# Fitting an antibody to the small subunit of exodeoxyribonuclease 7

The small subunit of exodeoxyribonuclease 7 presents a helical surface crowded with carboxylates, with lysines and a few hydrophobic side chains among them. A binder has to cover the nonpolar parts while compensating any charged group it takes away from water.

Target sequence: MGKTKEDISFEEAMKQLEEMVDSLESGALGLEESLEAFEKGMSLVRVCQKKLEDAETKIAQLIETKEGRLVTESFRIGDES

Starting antibody Fv: VH: EVQLVESGGGLVQPGGSLRLSCAASGFSINSNSIHWVRQAPGKGLEWVASISARHGYIYYADSVKGRFTISADTSKNTAYLQMNSLRAEDTAVYYCARYVFPSGLAYWGQGTLVTVSS VL: DIQMTQSPSSLSASVGDRVTITCRASQSIDTYLAWYQQKPGKAPKLLIYSASTLQSGVPSRFSGSRSGTDFTLTISSLQPEDFATYYCQQSYESTWTFGQGTKVEIK

Structure prediction before any mutation:
């Protein structure tokens, strides 16, 4: 059974963002390293934003399903297949 | 100048315990994560554990979970690796190293030898 | 855990040769790949980080590249001081892993 490519988790992205801020604040990086750290940090921010948007969408779906009641039973399996 | 100095290695019997120290100077261990990497004689590098003291992140390799505990004392600027229930396969030189995102492990100590033998 | 597979396990080359070492990740790790050099009795030395960025103070004959999950360390013209063992390492996940190493011997 093959595994699909995994994206970095929200928790991993947050951890790496904290490490990036630490590195920049510590003064341990030269100019080129600081620019790369900032660039990777911005990419991590986008990952975190996307995962939060997905979570908000899922919560909205669960609220709508609970209000609909009928759909709650079919959604508790977690898959439509 | 950034320096890391490991100490506490030695000879210990299987089932025994040993605590390694990683004394840092030239930076605060609260600023960056500290990693332990070991190397068995004639073998490759194996990542063991990491700690981010500021943020409280602690991770272990599966081979040492439940037996080893990484910690830090920021007032002494020192990280520790408490090794319990030692086995022969834990015999290695243990390095501590400083991670600076995104540059990897640019700063290493000299290593300390741990020998687990009857 | 992400497995890092290096090849070859060892090689012999002459001074001036172009040497290539390969590291394959068991899954995508983006550019979270570092290369280290280690000489006998010494701690590892960081050569390259982020797959292709040369660490400060490392000679420009060292370079790194990536194609998908395949990473390559190249020494464009091998020097006597390049006799060492080389390791790749992923930092994509919080549980890091090293490749098994490649020993470079100079004829």
């Amino acid at each position: 059974m093959g595994k699909t490519k995994e994206d970095i988790s929200f928790e991993e992205a947050m951890k790496q963002l904290e490490e990036m801020v630490d590195s920049l604040e510590s003064g341990a990086l030269g100019l080129e390293e600081s620019l790369e750290a900032f660039e990777k940090g911005m990419s991590l921010v986008r990952v975190c934003q996307k995962k939060l948007e997905d979570a908000e969408t899922k919560i909205a779906q669960l609220i709508e399903t609970k209000e609909g009641r009928l759909v709650t039973e079919s959604f508790r399996i977690g898959d439509e297949s | 100048e950034v320096q890391l100095v490991e100490s506490g290695g030695g000879l210990v019997q299987p089932g025994g315990s040993l605590r390694l120290s990683c004394a840092a100077s030239g930076f605060s261990i609260n600023s960056n994560s500290i990693h332990w990497v070991r190397q068995a004689p004639g073998k490759g590098l194996e990542w063991v554990a990491s700690i981010s003291a500021r943020h409280g992140y602690i991770y272990y390799a599966d081979s040492v979970k439940g037996r080893f505990t990484i910690s830090a004392d920021t007032s002494k600027n020192t990280a520790y690796l408490q090794m319990n229930s030692l086995r022969a396969e834990d015999t290695a030189v243990y390095y501590c190293a400083r991670y600076v995102f995104p540059s990897g492990l640019a700063y290493w100590g000299q290593g300390t030898l741990v020998t687990v033998s009857s | 855990d992400i497995q890092m597979t290096q090849s070859p396990s060892s090689l012999s080359a002459s001074v001036g040769d172009r040497v290539t070492i390969t590291c394959r990740a068991s899954q995508s790790i983006d550019t979270y790949l570092a290369w280290y050099q280690q000489k006998p009795g010494k701690a590892p030395k960081l050569l390259i980080y982020s797959a292709s960025t040369l660490q400060s103070g490392v000679p420009s004959r060292f370079s790194g590249s990536r194609s998908g999950t395949d990473f390559t360390l190249t020494i464009s013209s091998l020097q006597p001081e390049d006799f060492a063992t080389y390791y790749c390492q992923q930092s994509y996940e919080s549980t890091w892993t090293f490749g098994q190493g490649t020993k470079v011997e100079i004829k």

All structures and binding outcomes here came from prediction, and none was measured. H: and L: mark the antibody's heavy and light chains, target residues have no prefix, and numbering is sequential along each chain.

## The light chain edge and CDR-H3

When L:Tyr32Met and L:Glu93Lys went into the starting design in the first trial, predicted affinity fell. L:Tyr32 in CDR-L1 had rested against Gln16 and hydrogen-bonded to it, while L:Glu93 in CDR-L3 only grazed Glu12. Methionine lacks the ring and hydroxyl, which may have mattered, but the variant could not be placed reliably on the target, and neither mutation could be blamed alone.

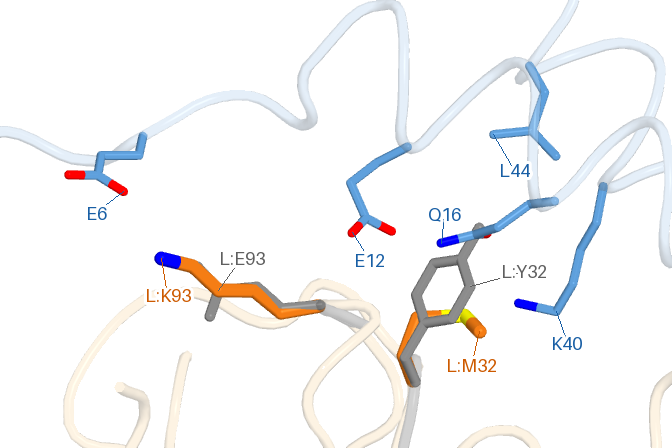
L:Tyr32Met and L:Glu93Lys are overlaid on the earlier pose, with old side chains gray, new ones orange, and target Glu6, Glu12, Gln16, Lys40 and Leu44 blue. Each close-up shows one of several predicted models, with close polar atoms joined by dashes; a bond that most other predictions lack is treated as absent in the text.

In terms of predicted binding, H:Ser103Leu made the antibody superior to the starting design. This CDR-H3 serine had hardly reached Leu29 and Glu33, whereas leucine settled against both. Its larger hydrocarbon surface probably covered Leu29 and the methylenes of Glu33, outweighing a lost contact between H:Phe101 and Gln16. The mutation was carried forward.

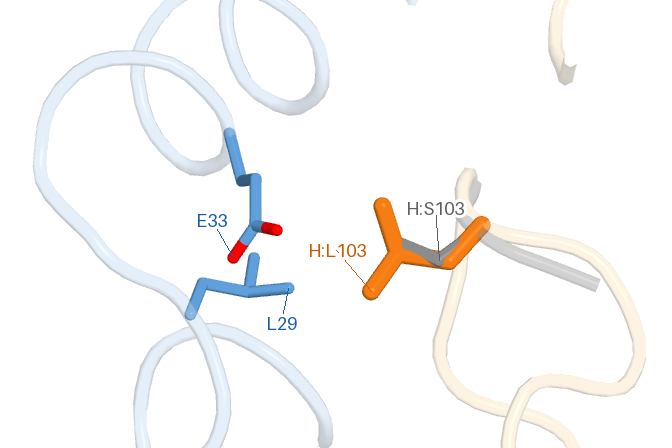
H:Ser103Leu is shown beside target Leu29 and Glu33.

## CDR-H2 and the light chain loops

With H:Tyr57Val and L:Glu93Arg introduced, modelled affinity dropped far below that of the best design so far. H:Tyr57 in CDR-H2 had lain against Lys15 and Glu18 and hydrogen-bonded to the latter, while L:Glu93 had only its marginal contact with Glu12. Valine is short and has no side-chain donor, a plausible cost, but no trustworthy pose emerged to show it.

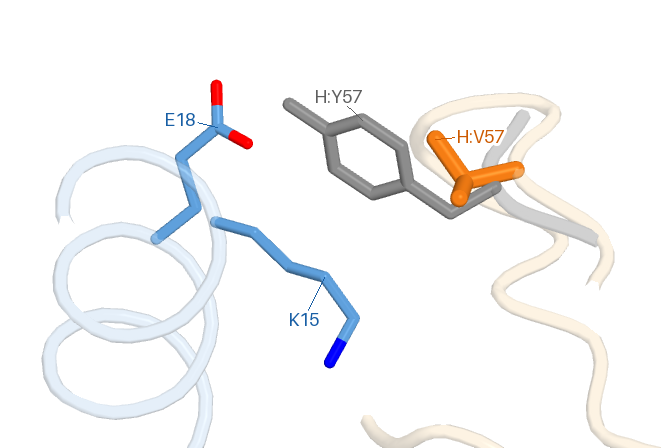
H:Tyr57Val is overlaid on the earlier pose near target Lys15 and Glu18.

Due to H:Tyr57Gly and L:Ser50Arg, the predicted interaction was severely undermined. Glycine removed the side chain facing Lys15 and Glu18, and arginine replaced a CDR-L2 serine that had hydrogen-bonded to Glu36. Arginine suits a carboxylate in charge but may have been too bulky here. The pose was again uncertain, leaving both explanations tentative.

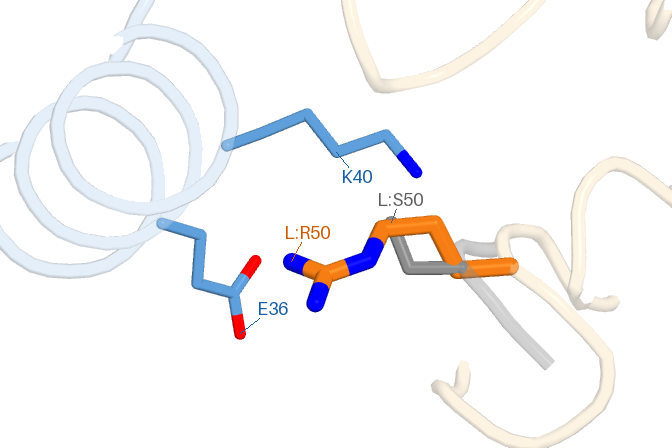
L:Ser50Arg is shown with target Glu36 and Lys40.

## The central patch and its acidic border

When H:Phe101Ile and L:Ser28Asp were put in, computed affinity fell. H:Phe101 in CDR-H3 had spanned Glu19, Met20, Ala37, Lys40 and Leu44. Isoleucine kept the first two and the backbone hydrogen bond to Ser23, and gained Gln16, but lost the other three, apparently lacking the ring's reach. Neighbouring H:Tyr99 and H:Val100 also lost their packing. In CDR-L1, L:Ser28Asp merely traded a faint contact with Glu6 for one with Thr4.

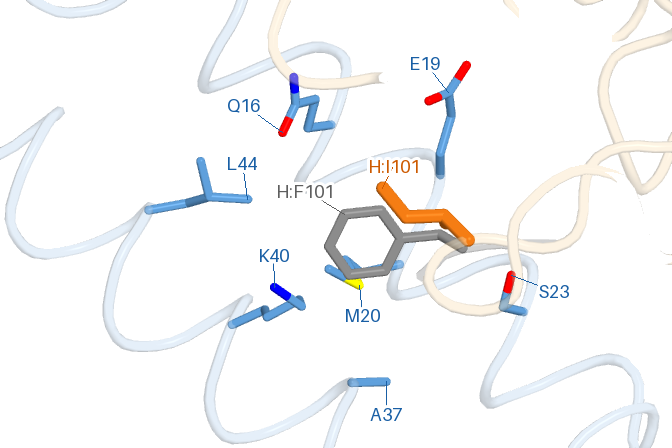
H:Phe101Ile is shown among target Gln16, Glu19, Met20, Ser23, Ala37, Lys40 and Leu44.

For binding the target, H:His55Arg with L:Tyr92Arg was predicted to beat the best design so far. In CDR-H2, histidine had touched Glu18 and Asp22 and hydrogen-bonded to Asp22; arginine formed salt bridges with both. In CDR-L3, L:Arg92 exchanged tyrosine's hydrogen bonds to the Glu6 and Ile8 backbone for a salt bridge with Asp7, retaining the Ile8 packing and its own backbone bond to Gln16. Better charge matching was the likely benefit, though the contributions could not be separated. Both mutations were kept.

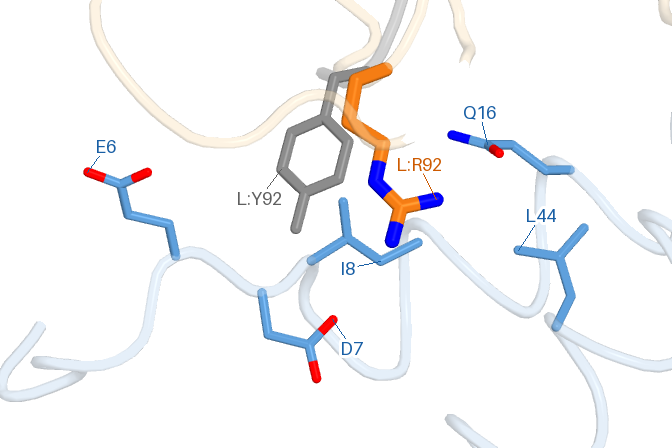
L:Tyr92Arg is shown with target Glu6, Asp7, Ile8, Gln16 and Leu44.

With H:Ser31Lys introduced, expected affinity held about steady. The CDR-H1 serine had only brushed Asp22 and Ser26, and lysine reached Glu25 to form a salt bridge. Such a pair may barely repay the cost of shedding water and ordering a flexible side chain, and Glu25 already had a partner in H:Arg54. The serine stayed.

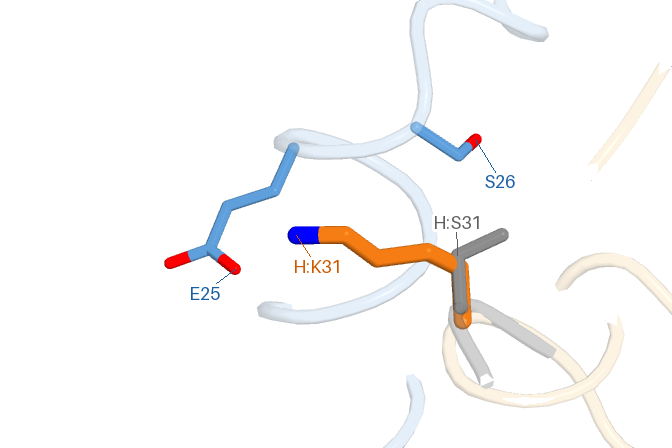
H:Ser31Lys is shown near target Glu25 and Ser26.

H:Phe101Ile together with L:Tyr49Asp greatly undermined the modelled interaction. Isoleucine again lost Ala37, Lys40 and Leu44. The framework residue L:Tyr49 had sat at the fringe of Glu33 and Glu36, and aspartate put a negative charge close to Glu36. Repulsion probably compounded the packing loss, although contacts also disappeared at H:Arg55 and H:Val100.

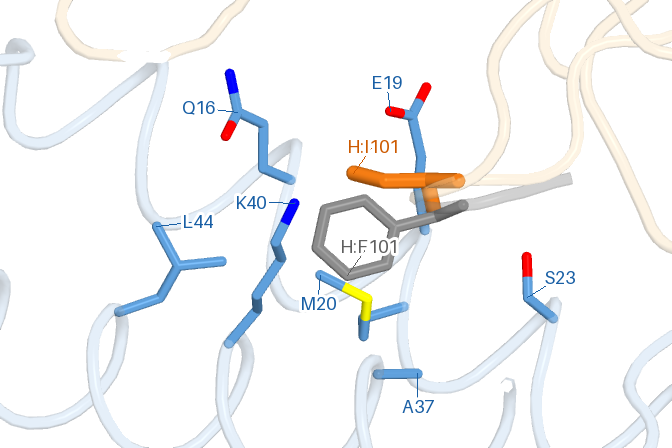
H:Phe101Ile is drawn against target Gln16, Glu19, Met20, Ser23, Ala37, Lys40 and Leu44.

## The flanks of CDR-H3 and the light chain rim

When H:Arg98Ser and L:Ser94Lys went in, predicted affinity fell sharply. L:Ser94 in CDR-L3 had hydrogen-bonded to Glu12 through both backbone and side chain, and also to Lys15. Lysine scarcely met Glu12, suggesting that a small hydroxyl fitted where a long cation beside Lys15 did not. H:Arg98 had only skimmed Ser26 and Ala28, and serine made no lasting contact, though the change might have altered the shape of CDR-H3. The salt bridges from H:Arg55 to Glu18 and L:Arg92 to Asp7 went too.

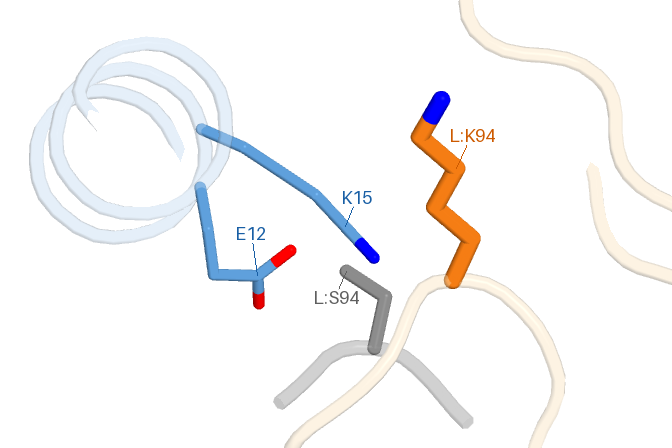
L:Ser94Lys is shown beside target Glu12 and Lys15.

In terms of computed binding, H:Leu103Ala left the antibody inferior to the best design so far. Alanine lost leucine's packing against Leu29 and Glu33, and a new contact between L:Tyr49 and Glu36 did not make up for it. Like the original serine, alanine seemed too short to reach this patch.

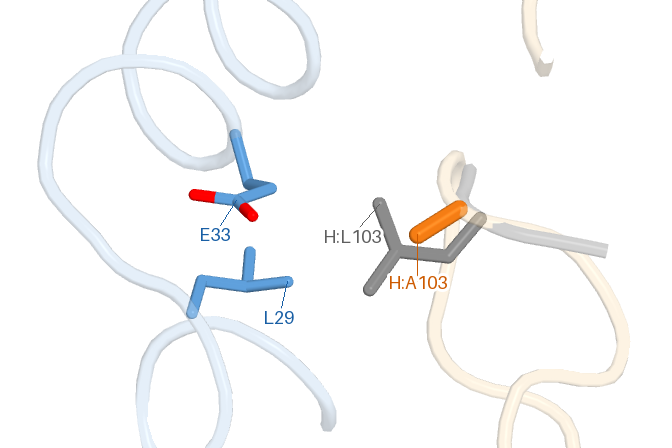
H:Leu103Ala is shown with target Leu29 and Glu33.

With H:Ser31Asp and L:Tyr32Phe introduced, modelled affinity stayed roughly level. Aspartate turned a glancing contact with Ser26 into a closer one. Phenylalanine, lacking the hydroxyl, let go of Gln16 but kept Lys40 and gained Leu44. Elsewhere, H:Arg54 lost its salt bridge to Glu25 and H:Arg55 its bridge to Glu18. New packing may have offset the polar losses, and neither mutation was retained.

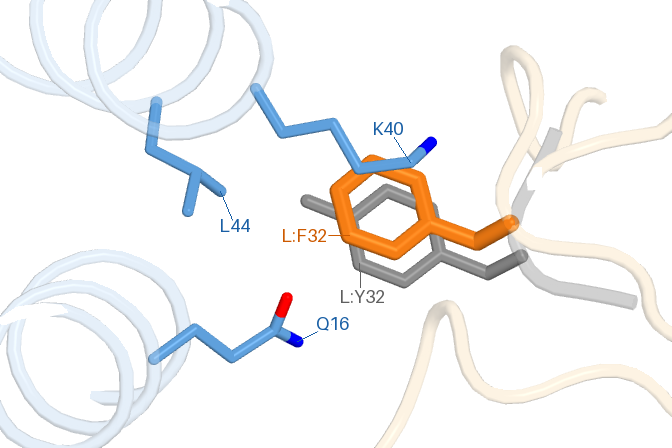
L:Tyr32Phe is shown with target Gln16, Lys40 and Leu44.

Due to L:Thr53Lys and L:Glu93Leu, the predicted interaction was reinforced. Direct contacts did not explain this: before and after, the CDR-L2 position only grazed Glu36, and the CDR-L3 position Ile8 and Glu12. Elsewhere, L:Tyr49 settled against Glu33 and Glu36, while L:Arg92 lost its bridge to Asp7. Adding a positive charge and removing a negative one may have improved long-range attraction to this acidic target. Both were carried forward.

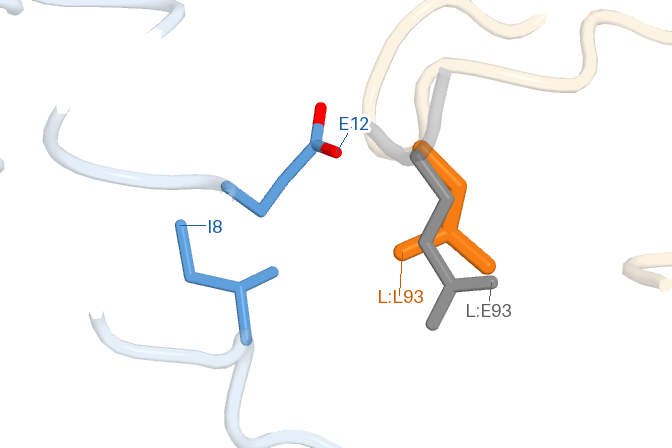
L:Glu93Leu is shown near target Ile8 and Glu12.

## The heavy chain loops across the helices

When H:Arg55Ser and H:Pro102Ser were put in, expected affinity fell. H:Ser55 lost the salt bridges to Glu18 and Asp22. In CDR-H3, proline had nestled against Glu36, Ala37 and Lys40, whereas serine packed only against Ala37 and hydrogen-bonded to Lys40. Lost charge pairing, reduced packing or a looser loop could each have contributed.

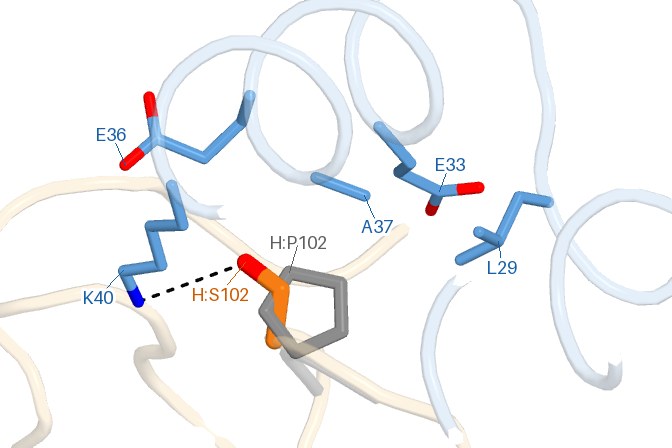
H:Pro102Ser is shown among target Leu29, Glu33, Glu36, Ala37 and Lys40.

In predicted binding, H:Tyr57Arg with H:Tyr99Gln was on par with the best design so far. Arginine kept the Lys15 packing and replaced the hydrogen bond to Glu18 with a salt bridge, while H:Arg55 lost its own bridge to that residue. Glutamine in CDR-H3 lay against Glu19 as tyrosine had. The new side chains apparently covered much the same roles, and the pair was not adopted.

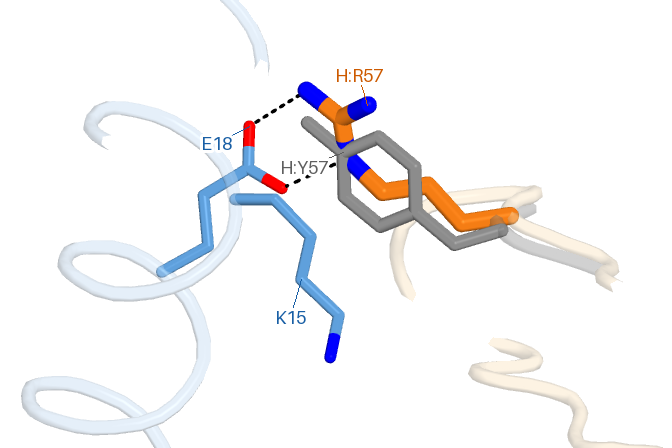
H:Tyr57Arg is shown beside target Lys15 and Glu18.

With H:Leu103Lys introduced, computed affinity was about unchanged. Lysine preserved the packing against Leu29 and Glu33, presumably through its methylenes, and added a salt bridge to Glu33, while L:Tyr49 lost its packing against Glu36. Reach therefore seemed more important here than charge. Leucine remained.

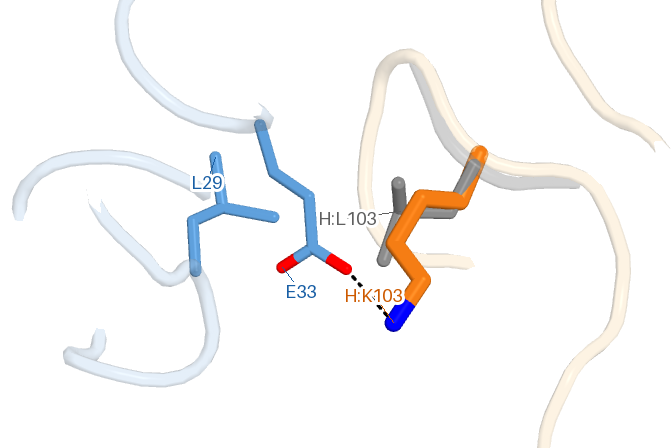
H:Leu103Lys is shown with target Leu29 and Glu33.

Due to H:Phe101His, the modelled interaction was weakened. Like isoleucine, histidine contacted Gln16, Glu19 and Met20 and kept the backbone bond to Ser23, but lost Ala37, Lys40 and Leu44. H:Tyr99 also left Glu19, and H:Arg55 lost its bridge to Glu18. This single mutation suggested that a smaller, more polar ring could not span the patch.

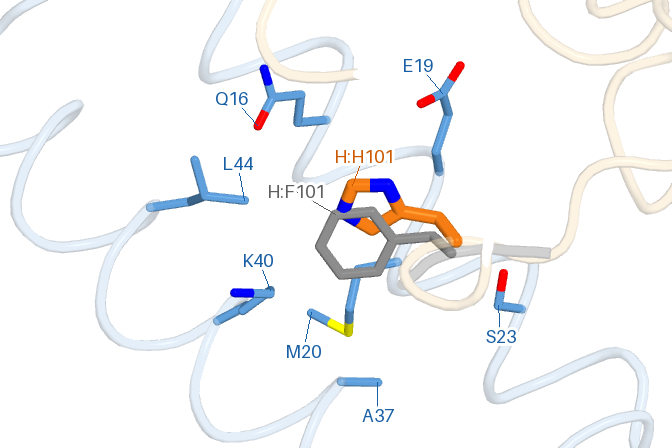
H:Phe101His is shown among target Gln16, Glu19, Met20, Ser23, Ala37, Lys40 and Leu44.

## The whole interface

The best design overall carried H:Ser103Leu, H:His55Arg, L:Tyr92Arg, L:Thr53Lys and L:Glu93Leu. It was predicted to bind far better than the start, with moderate confidence in the modelled interface.

Final sequence: VH: EVQLVESGGGLVQPGGSLRLSCAASGFSINSNSIHWVRQAPGKGLEWVASISARRGYIYYADSVKGRFTISADTSKNTAYLQMNSLRAEDTAVYYCARYVFPLGLAYWGQGTLVTVSS VL: DIQMTQSPSSLSASVGDRVTITCRASQSIDTYLAWYQQKPGKAPKLLIYSASKLQSGVPSRFSGSRSGTDFTLTISSLQPEDFATYYCQQSRLSTWTFGQGTKVEIK

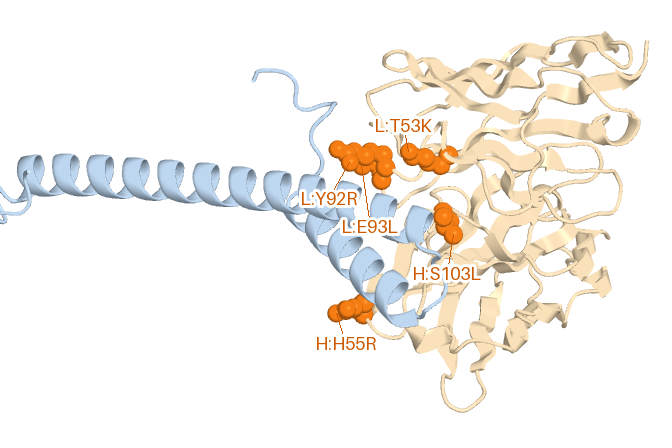
The final complex is shown with the target pale blue, the binder pale orange and the side chains that differ from the start as orange spheres.

The predictions favored a largely nonpolar CDR-H3 at the centre: H:Phe101 spanning Met20 to Leu44, H:Val100 and H:Pro102 beside it, and a side chain at H:103 long enough to cover Leu29 and Glu33. Along Glu18, Asp22 and Glu25 they favored cations and hydrogen-bond donors, supplied by H:Arg54, H:Arg55 and tyrosine or arginine at H:57. On the light chain, they favored small hydroxyls at L:50 and L:94, an aromatic ring at L:32 and a more positive rim, although that evidence came from paired mutations.

They argued against smaller residues at H:101, short ones at H:103 or H:57, a carboxylate beside Glu36, and long cations in place of hydrogen-bonded serines. An extra salt bridge alone brought no clear predicted gain, so positive charge looked most useful where it left the central packing intact and helped match the target's acidic surface.